User: How does this antibody Fv sit on its target, the bacterial large ribosomal subunit protein uL23?

Target: MKFAEDIIFAPVVSEKTYDLIETSNTYTFMVDPRANKTEIRLAVAGIFDVTVLNVNTANRKGKVKRTGNVVAKRKSSKRAYVTLAAGDSIDIFGV

Starting design: VH: EVTLKESGPALVKPTQTLTLTCTFSGFSLSKIFIQVGWIRQPPGKALEWLANIDWRGNKYYNPSLKNRLTISKDTSKNQVVLTMTNMDPVDTATYYCARIGMYTIDVWGQGTMVTVSS VL: DIQMTQSPSSLSASVGDRVTITCLASEDIDGVLAWYQQKPGKAPKLLIYAARRLFSGVPSRFSGSGSGTDYTLTISSLQPEDFATYYCQQADDYPWTFGGGTKVEIK

Expert: Heavy Ile32, Phe33 and Met102 cover a hydrophobic target patch that includes Pro11, Phe29, Phe48 and Ile92. Light Arg52 and Arg53 face the target's acidic Glu15, Asp19 and Glu22, while light Asp92 and Asp93 pair with basic residues. Numbering runs sequentially along each chain. All structures and binding effects here are computed predictions, not laboratory measurements.

User: What does heavy Gly101→Ala do?

Expert: This CDR-H3 glycine only grazes target Phe93. The replacement is predicted to boost binding and enters the working design. Alanine rests against that ring, probably filling a small gap.

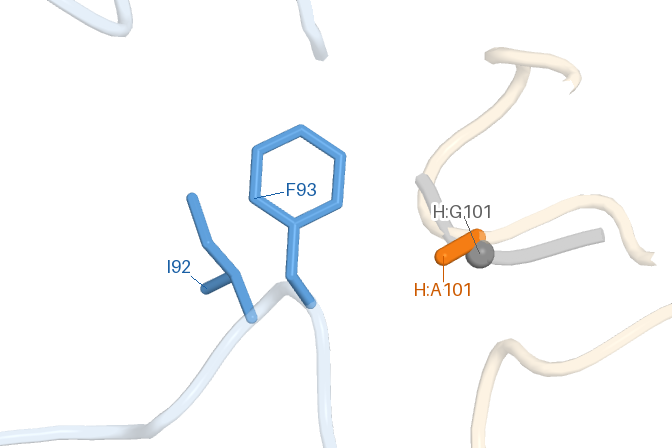
Heavy Gly101→Ala near target Ile92 and Phe93, with the old residue gray, the new orange and the target blue. Here and below, any dashes link polar atoms that lie close in one sampled model; the description keeps to bonds found in a majority of the models.

User: And heavy Arg99→Tyr?

Expert: The CDR-H3 arginine hydrogen-bonds to target Phe93's backbone. Tyrosine scores level with it, so arginine stays. The ring finds no lasting contact, suggesting the bond is dispensable.

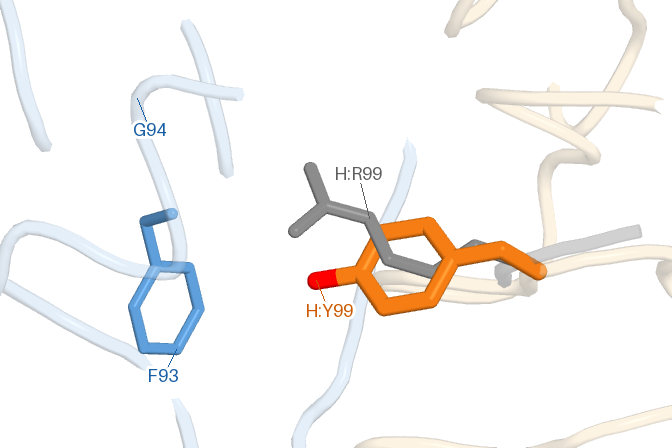
Heavy Arg99→Tyr beside target Phe93 and Gly94.

User: What about light Tyr49→Thr/Arg53→Glu?

Expert: Framework Tyr49 touches target Tyr18 and Phe93; Arg53, in CDR-L2, meets target Tyr18 and forms salt bridges with Asp19 and Glu22. The calculation strongly disfavors the pair. No reliable pose emerges. Charge repulsion is plausible, though neither replacement is isolated.

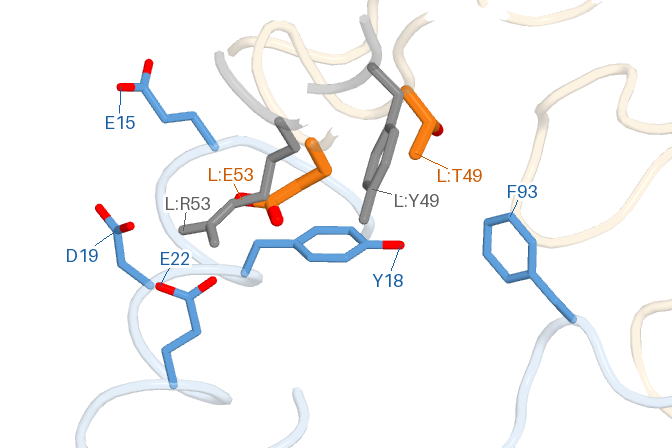
Light Tyr49→Thr/Arg53→Glu with target Tyr18, Asp19, Glu22 and Phe93.

User: Light Val32→Tyr?

Expert: This CDR-L1 valine brushes target Val13 and Ser14. Tyrosine makes a poorer predicted binder. It contacts Val13 and hydrogen-bonds to its backbone, so the contacts don't explain the loss.

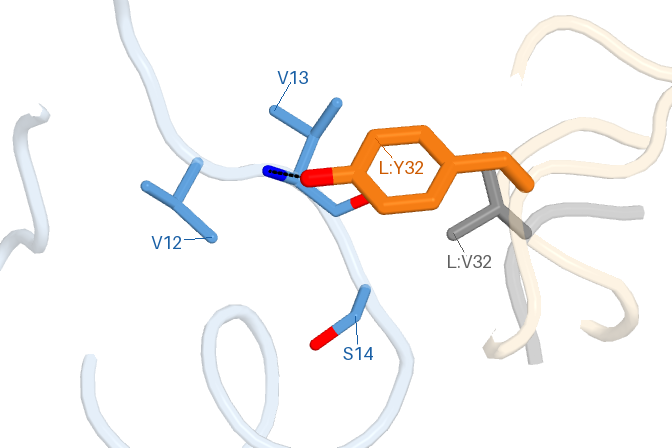
Light Val32→Tyr near target Val13 and Ser14.

User: How does heavy Ser30→Thr/light Asp30→Thr fare?

Expert: The CDR-H1 serine has no stable contact, and the CDR-L1 aspartate lies against target Ser14. This step scores above the working design, and both replacements are kept. Light Thr30 makes a backbone-to-backbone hydrogen bond with target Glu15, while heavy Ile34 and Met102 gain target Ile92 and Val95, respectively. Heavy Thr30 remains unengaged. Removing negative charge near the acidic helix may help, but the credit belongs to the pair.

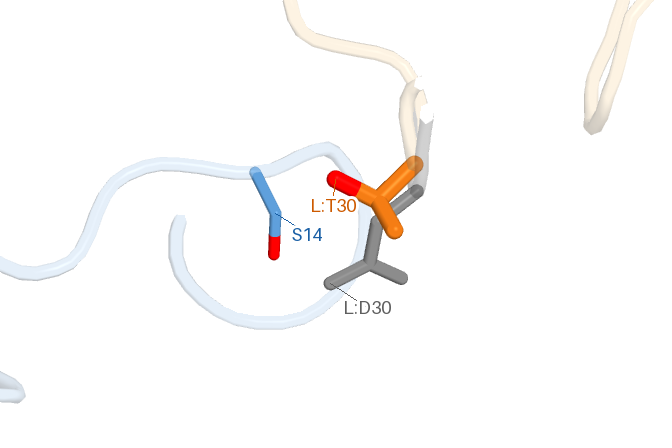
Light Asp30→Thr beside target Ser14.

User: Light Tyr49→Gly?

Expert: The tyrosine now touches target Tyr18 and Val95, hydrogen-bonding to the latter's backbone. Predicted binding hardly changes, and tyrosine stays. Those contacts and some others vanish, but heavy Tyr103 gains a hydrogen bond to target Pro11's backbone, perhaps compensating.

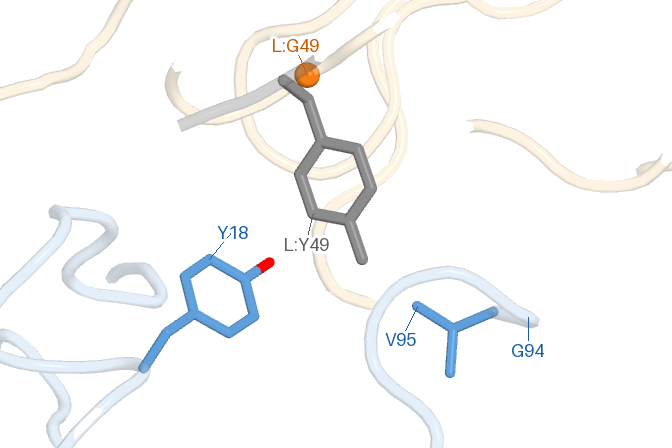
Light Tyr49→Gly with target Tyr18 and Val95.

User: What happens with heavy Tyr103→Asn?

Expert: This CDR-H3 ring lies against target Pro11 and Val13. The variant is less likely to bind, by the model. Asparagine scarcely reaches Val13 and the pose shifts, probably because nonpolar surface is lost.

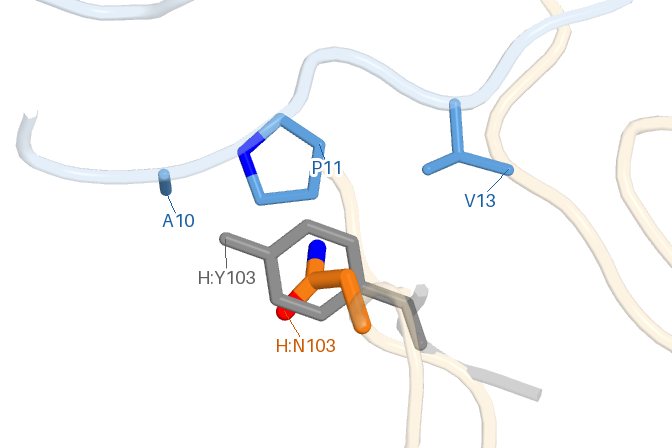
Heavy Tyr103→Asn near target Pro11 and Val13.

User: And heavy Tyr103→Ile?

Expert: Starting from the same tyrosine contacts, this step scores about the same and is not kept. Isoleucine holds on to target Val13, suggesting that hydrophobic bulk matters more here than aromaticity.

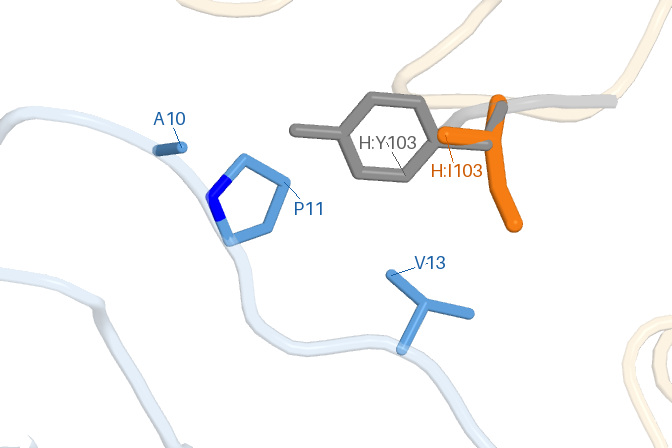
Heavy Tyr103→Ile near target Pro11 and Val13.

User: Heavy Trp55→Ile/light Val32→Ala?

Expert: The CDR-H2 tryptophan touches target Ala10, and the valine now sits against target Val13 and Ser14. Together the replacements are predicted to diminish binding sharply. The complex has no dependable arrangement; shrinking both side chains may remove too much packing.

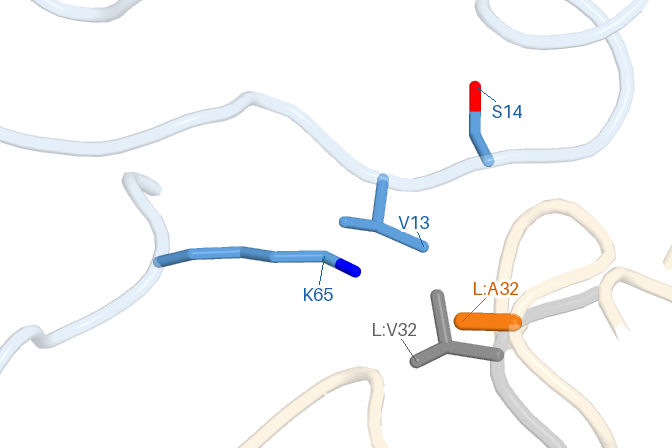
Light Val32→Ala with target Val13, Ser14 and Lys65.

User: What about heavy Phe33→Leu/light Gly31→Ile?

Expert: Phe33, in CDR-H1, nestles among target Ile8, Ala10, Pro11, Phe29, Phe48 and Ile92. The CDR-L1 glycine skims target Glu15. The pair scores below the working design. In a shifted pose, leucine retains only Pro11 and Phe29, while isoleucine meets target Ser14 and Glu15. Reduced hydrophobic coverage is a likely cause, though either replacement could contribute.

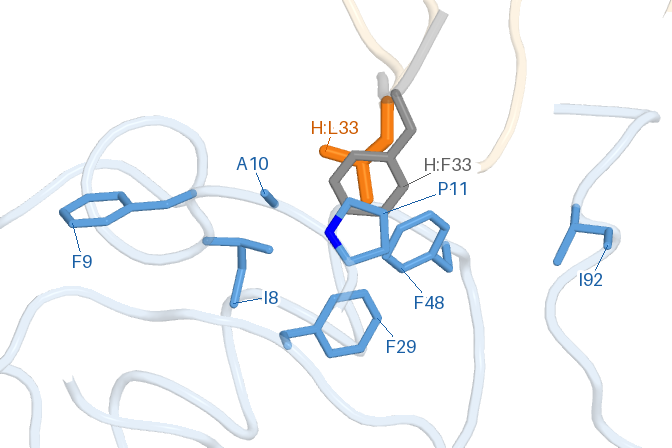
Heavy Phe33→Leu among target Pro11, Phe29, Phe48 and Ile92.

User: Light Gly31→Lys/Tyr49→Val?

Expert: The glycine just reaches target Glu15, and the tyrosine engages target Tyr18 and Val95. This is a far poorer predicted binder. Lysine forms a salt bridge with Glu15 and valine keeps Tyr18, but the pose moves and light Thr30 loses its backbone bond. Since removing the tyrosine alone is tolerated, a side chain at light 31 may disturb its loop, although branched valine could also fit badly.

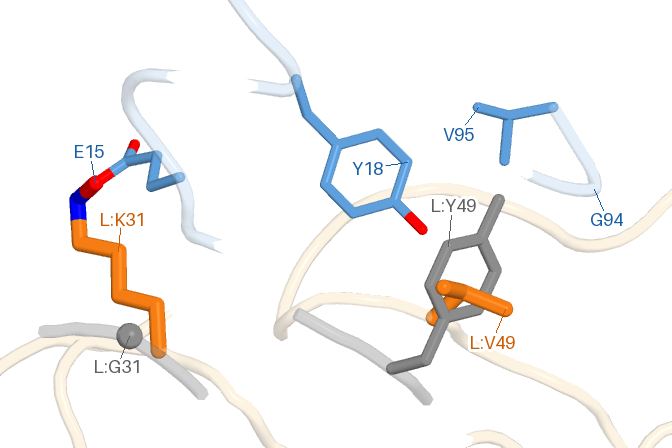
Light Gly31→Lys/Tyr49→Val with target Glu15, Tyr18 and Val95.

User: Light Val32→Thr?

Expert: Valine rests on target Val13 and Ser14. Threonine is disfavored by the calculation. It hydrogen-bonds to Val13's backbone but loses the packing. As with tyrosine, a new bond seems a poor substitute for a compact nonpolar fit.

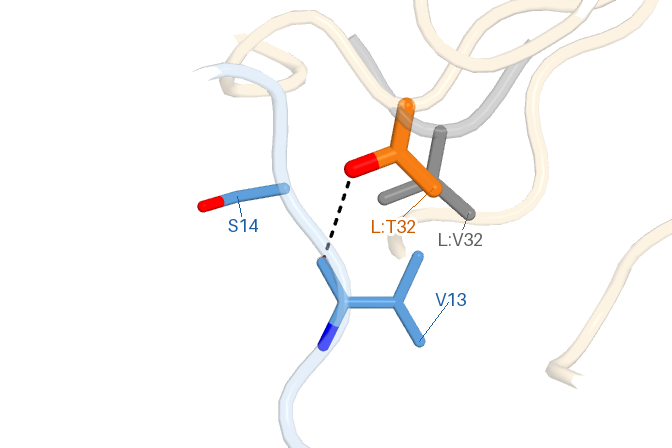
Light Val32→Thr beside target Val13 and Ser14.

User: Does light Asp93→Gln change anything?

Expert: This CDR-L3 aspartate forms a salt bridge with target Lys65. The prediction is essentially unchanged, so aspartate remains. Glutamine still touches Lys65, while the pose shifts and light Asp92 loses its bridge to target Lys63. These charge pairs apparently add little.

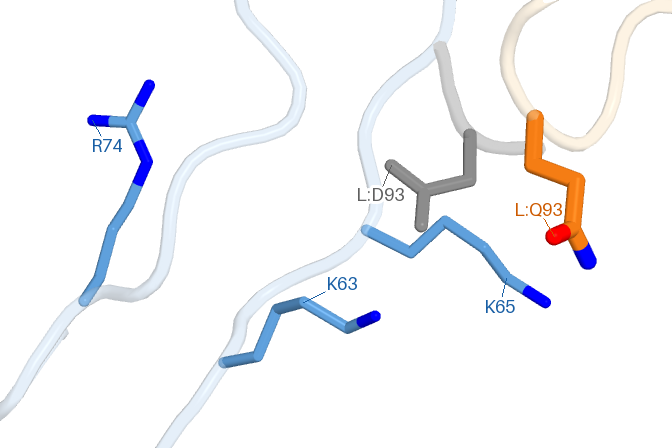
Light Asp93→Gln near target Lys63, Lys65 and Arg74.

User: Heavy Ile34→Tyr?

Expert: This CDR-H1 isoleucine contacts target Ile92. Tyrosine scores on a par with it and is not adopted. It makes the same contact, so the extra bulk seems to offer nothing.

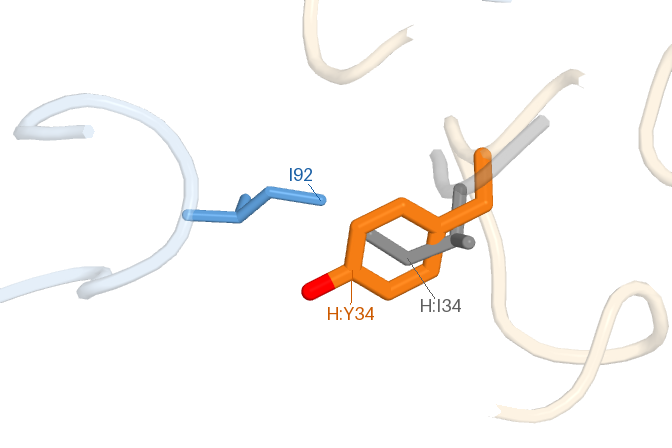
Heavy Ile34→Tyr beside target Ile92.

User: And heavy Met102→Trp?

Expert: The CDR-H3 methionine touches target Pro11, Val13, Ile92, Phe93 and Val95. With tryptophan the design is more likely to bind, by the model, and the replacement is kept. The pose adjusts, and the ring trades Phe93 and Val95 for target Tyr27, Phe29, Phe48 and Ile90, while heavy Arg99 and Ala101 take up Phe93. The broad indole probably fills the hydrophobic patch more completely.

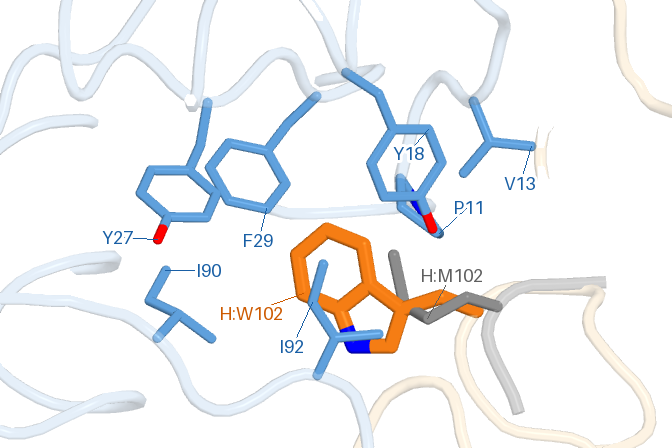
Heavy Met102→Trp among target Pro11, Tyr27, Phe29 and Ile90.

User: Heavy Trp102→Leu/light Arg53→Trp?

Expert: Trp102 spans that patch. Arg53 contacts target Tyr18, bonds to its backbone and pairs with target Asp19 and Glu22. This step scores far below the working design. The pose shifts, leucine reaches only target Pro11, Ile92 and Phe93, and the new tryptophan touches Tyr18 and Glu22 without salt bridges. Lost burial and lost charge pairing may both matter.

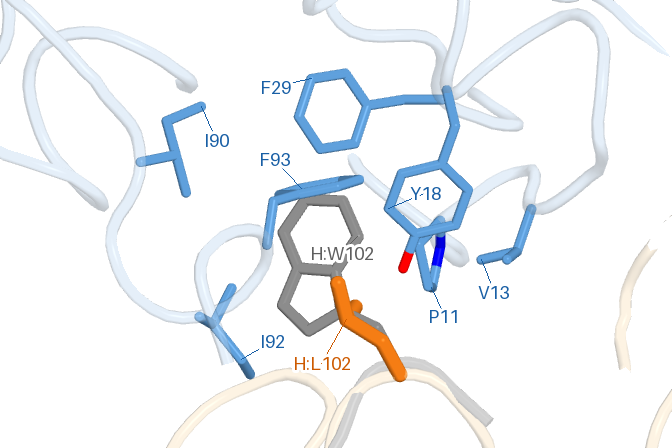
Heavy Trp102→Leu among target Pro11, Phe29, Ile92 and Phe93.

User: Which design comes out best?

Expert: The one carrying heavy Ser30→Thr/Gly101→Ala/Met102→Trp and light Asp30→Thr. It is a far better predicted binder than the start, with a confidently modelled interface.

Its sequence: VH: EVTLKESGPALVKPTQTLTLTCTFSGFSLTKIFIQVGWIRQPPGKALEWLANIDWRGNKYYNPSLKNRLTISKDTSKNQVVLTMTNMDPVDTATYYCARIAWYTIDVWGQGTMVTVSS VL: DIQMTQSPSSLSASVGDRVTITCLASEDITGVLAWYQQKPGKAPKLLIYAARRLFSGVPSRFSGSGSGTDYTLTISSLQPEDFATYYCQQADDYPWTFGGGTKVEIK

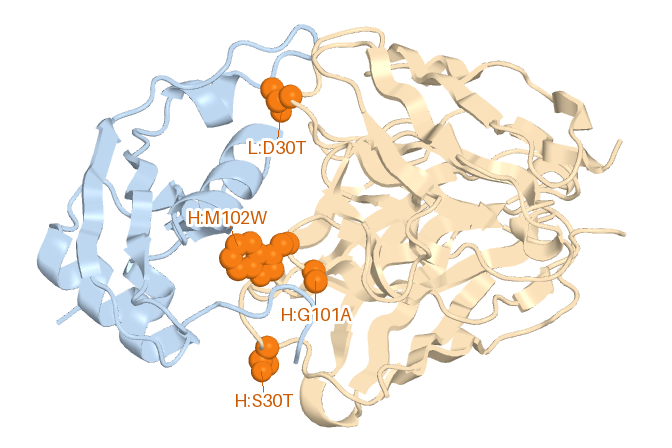
The final complex, with the target pale blue, the binder pale orange and side chains that differ from the start as orange spheres.

User: What does this target want from a binder?

Expert: The predictions favor large aromatics at heavy 102 and probably heavy 33, covering the target patch around Pro11, Phe29 and Phe48. Around them they favor alanine at heavy 101 against target Phe93, with hydrophobic bulk at heavy 103 and valine at light 32 against target Val13.

Along the target's acidic helix, the favored design has neutral threonine at light 30, glycine at light 31 and arginines at light 52 and 53. That evidence comes from paired replacements, or from contacts alone for Arg52. Heavy 34 and 99 and light 49 and 93 each tolerate the single replacement tried.

The calculations argue against a small polar residue at heavy 103 and hydroxyl-bearing ones at light 32. Less certainly, they argue against shrinking the central aromatics, adding bulk at light 31 or giving up the positive charge at light 53.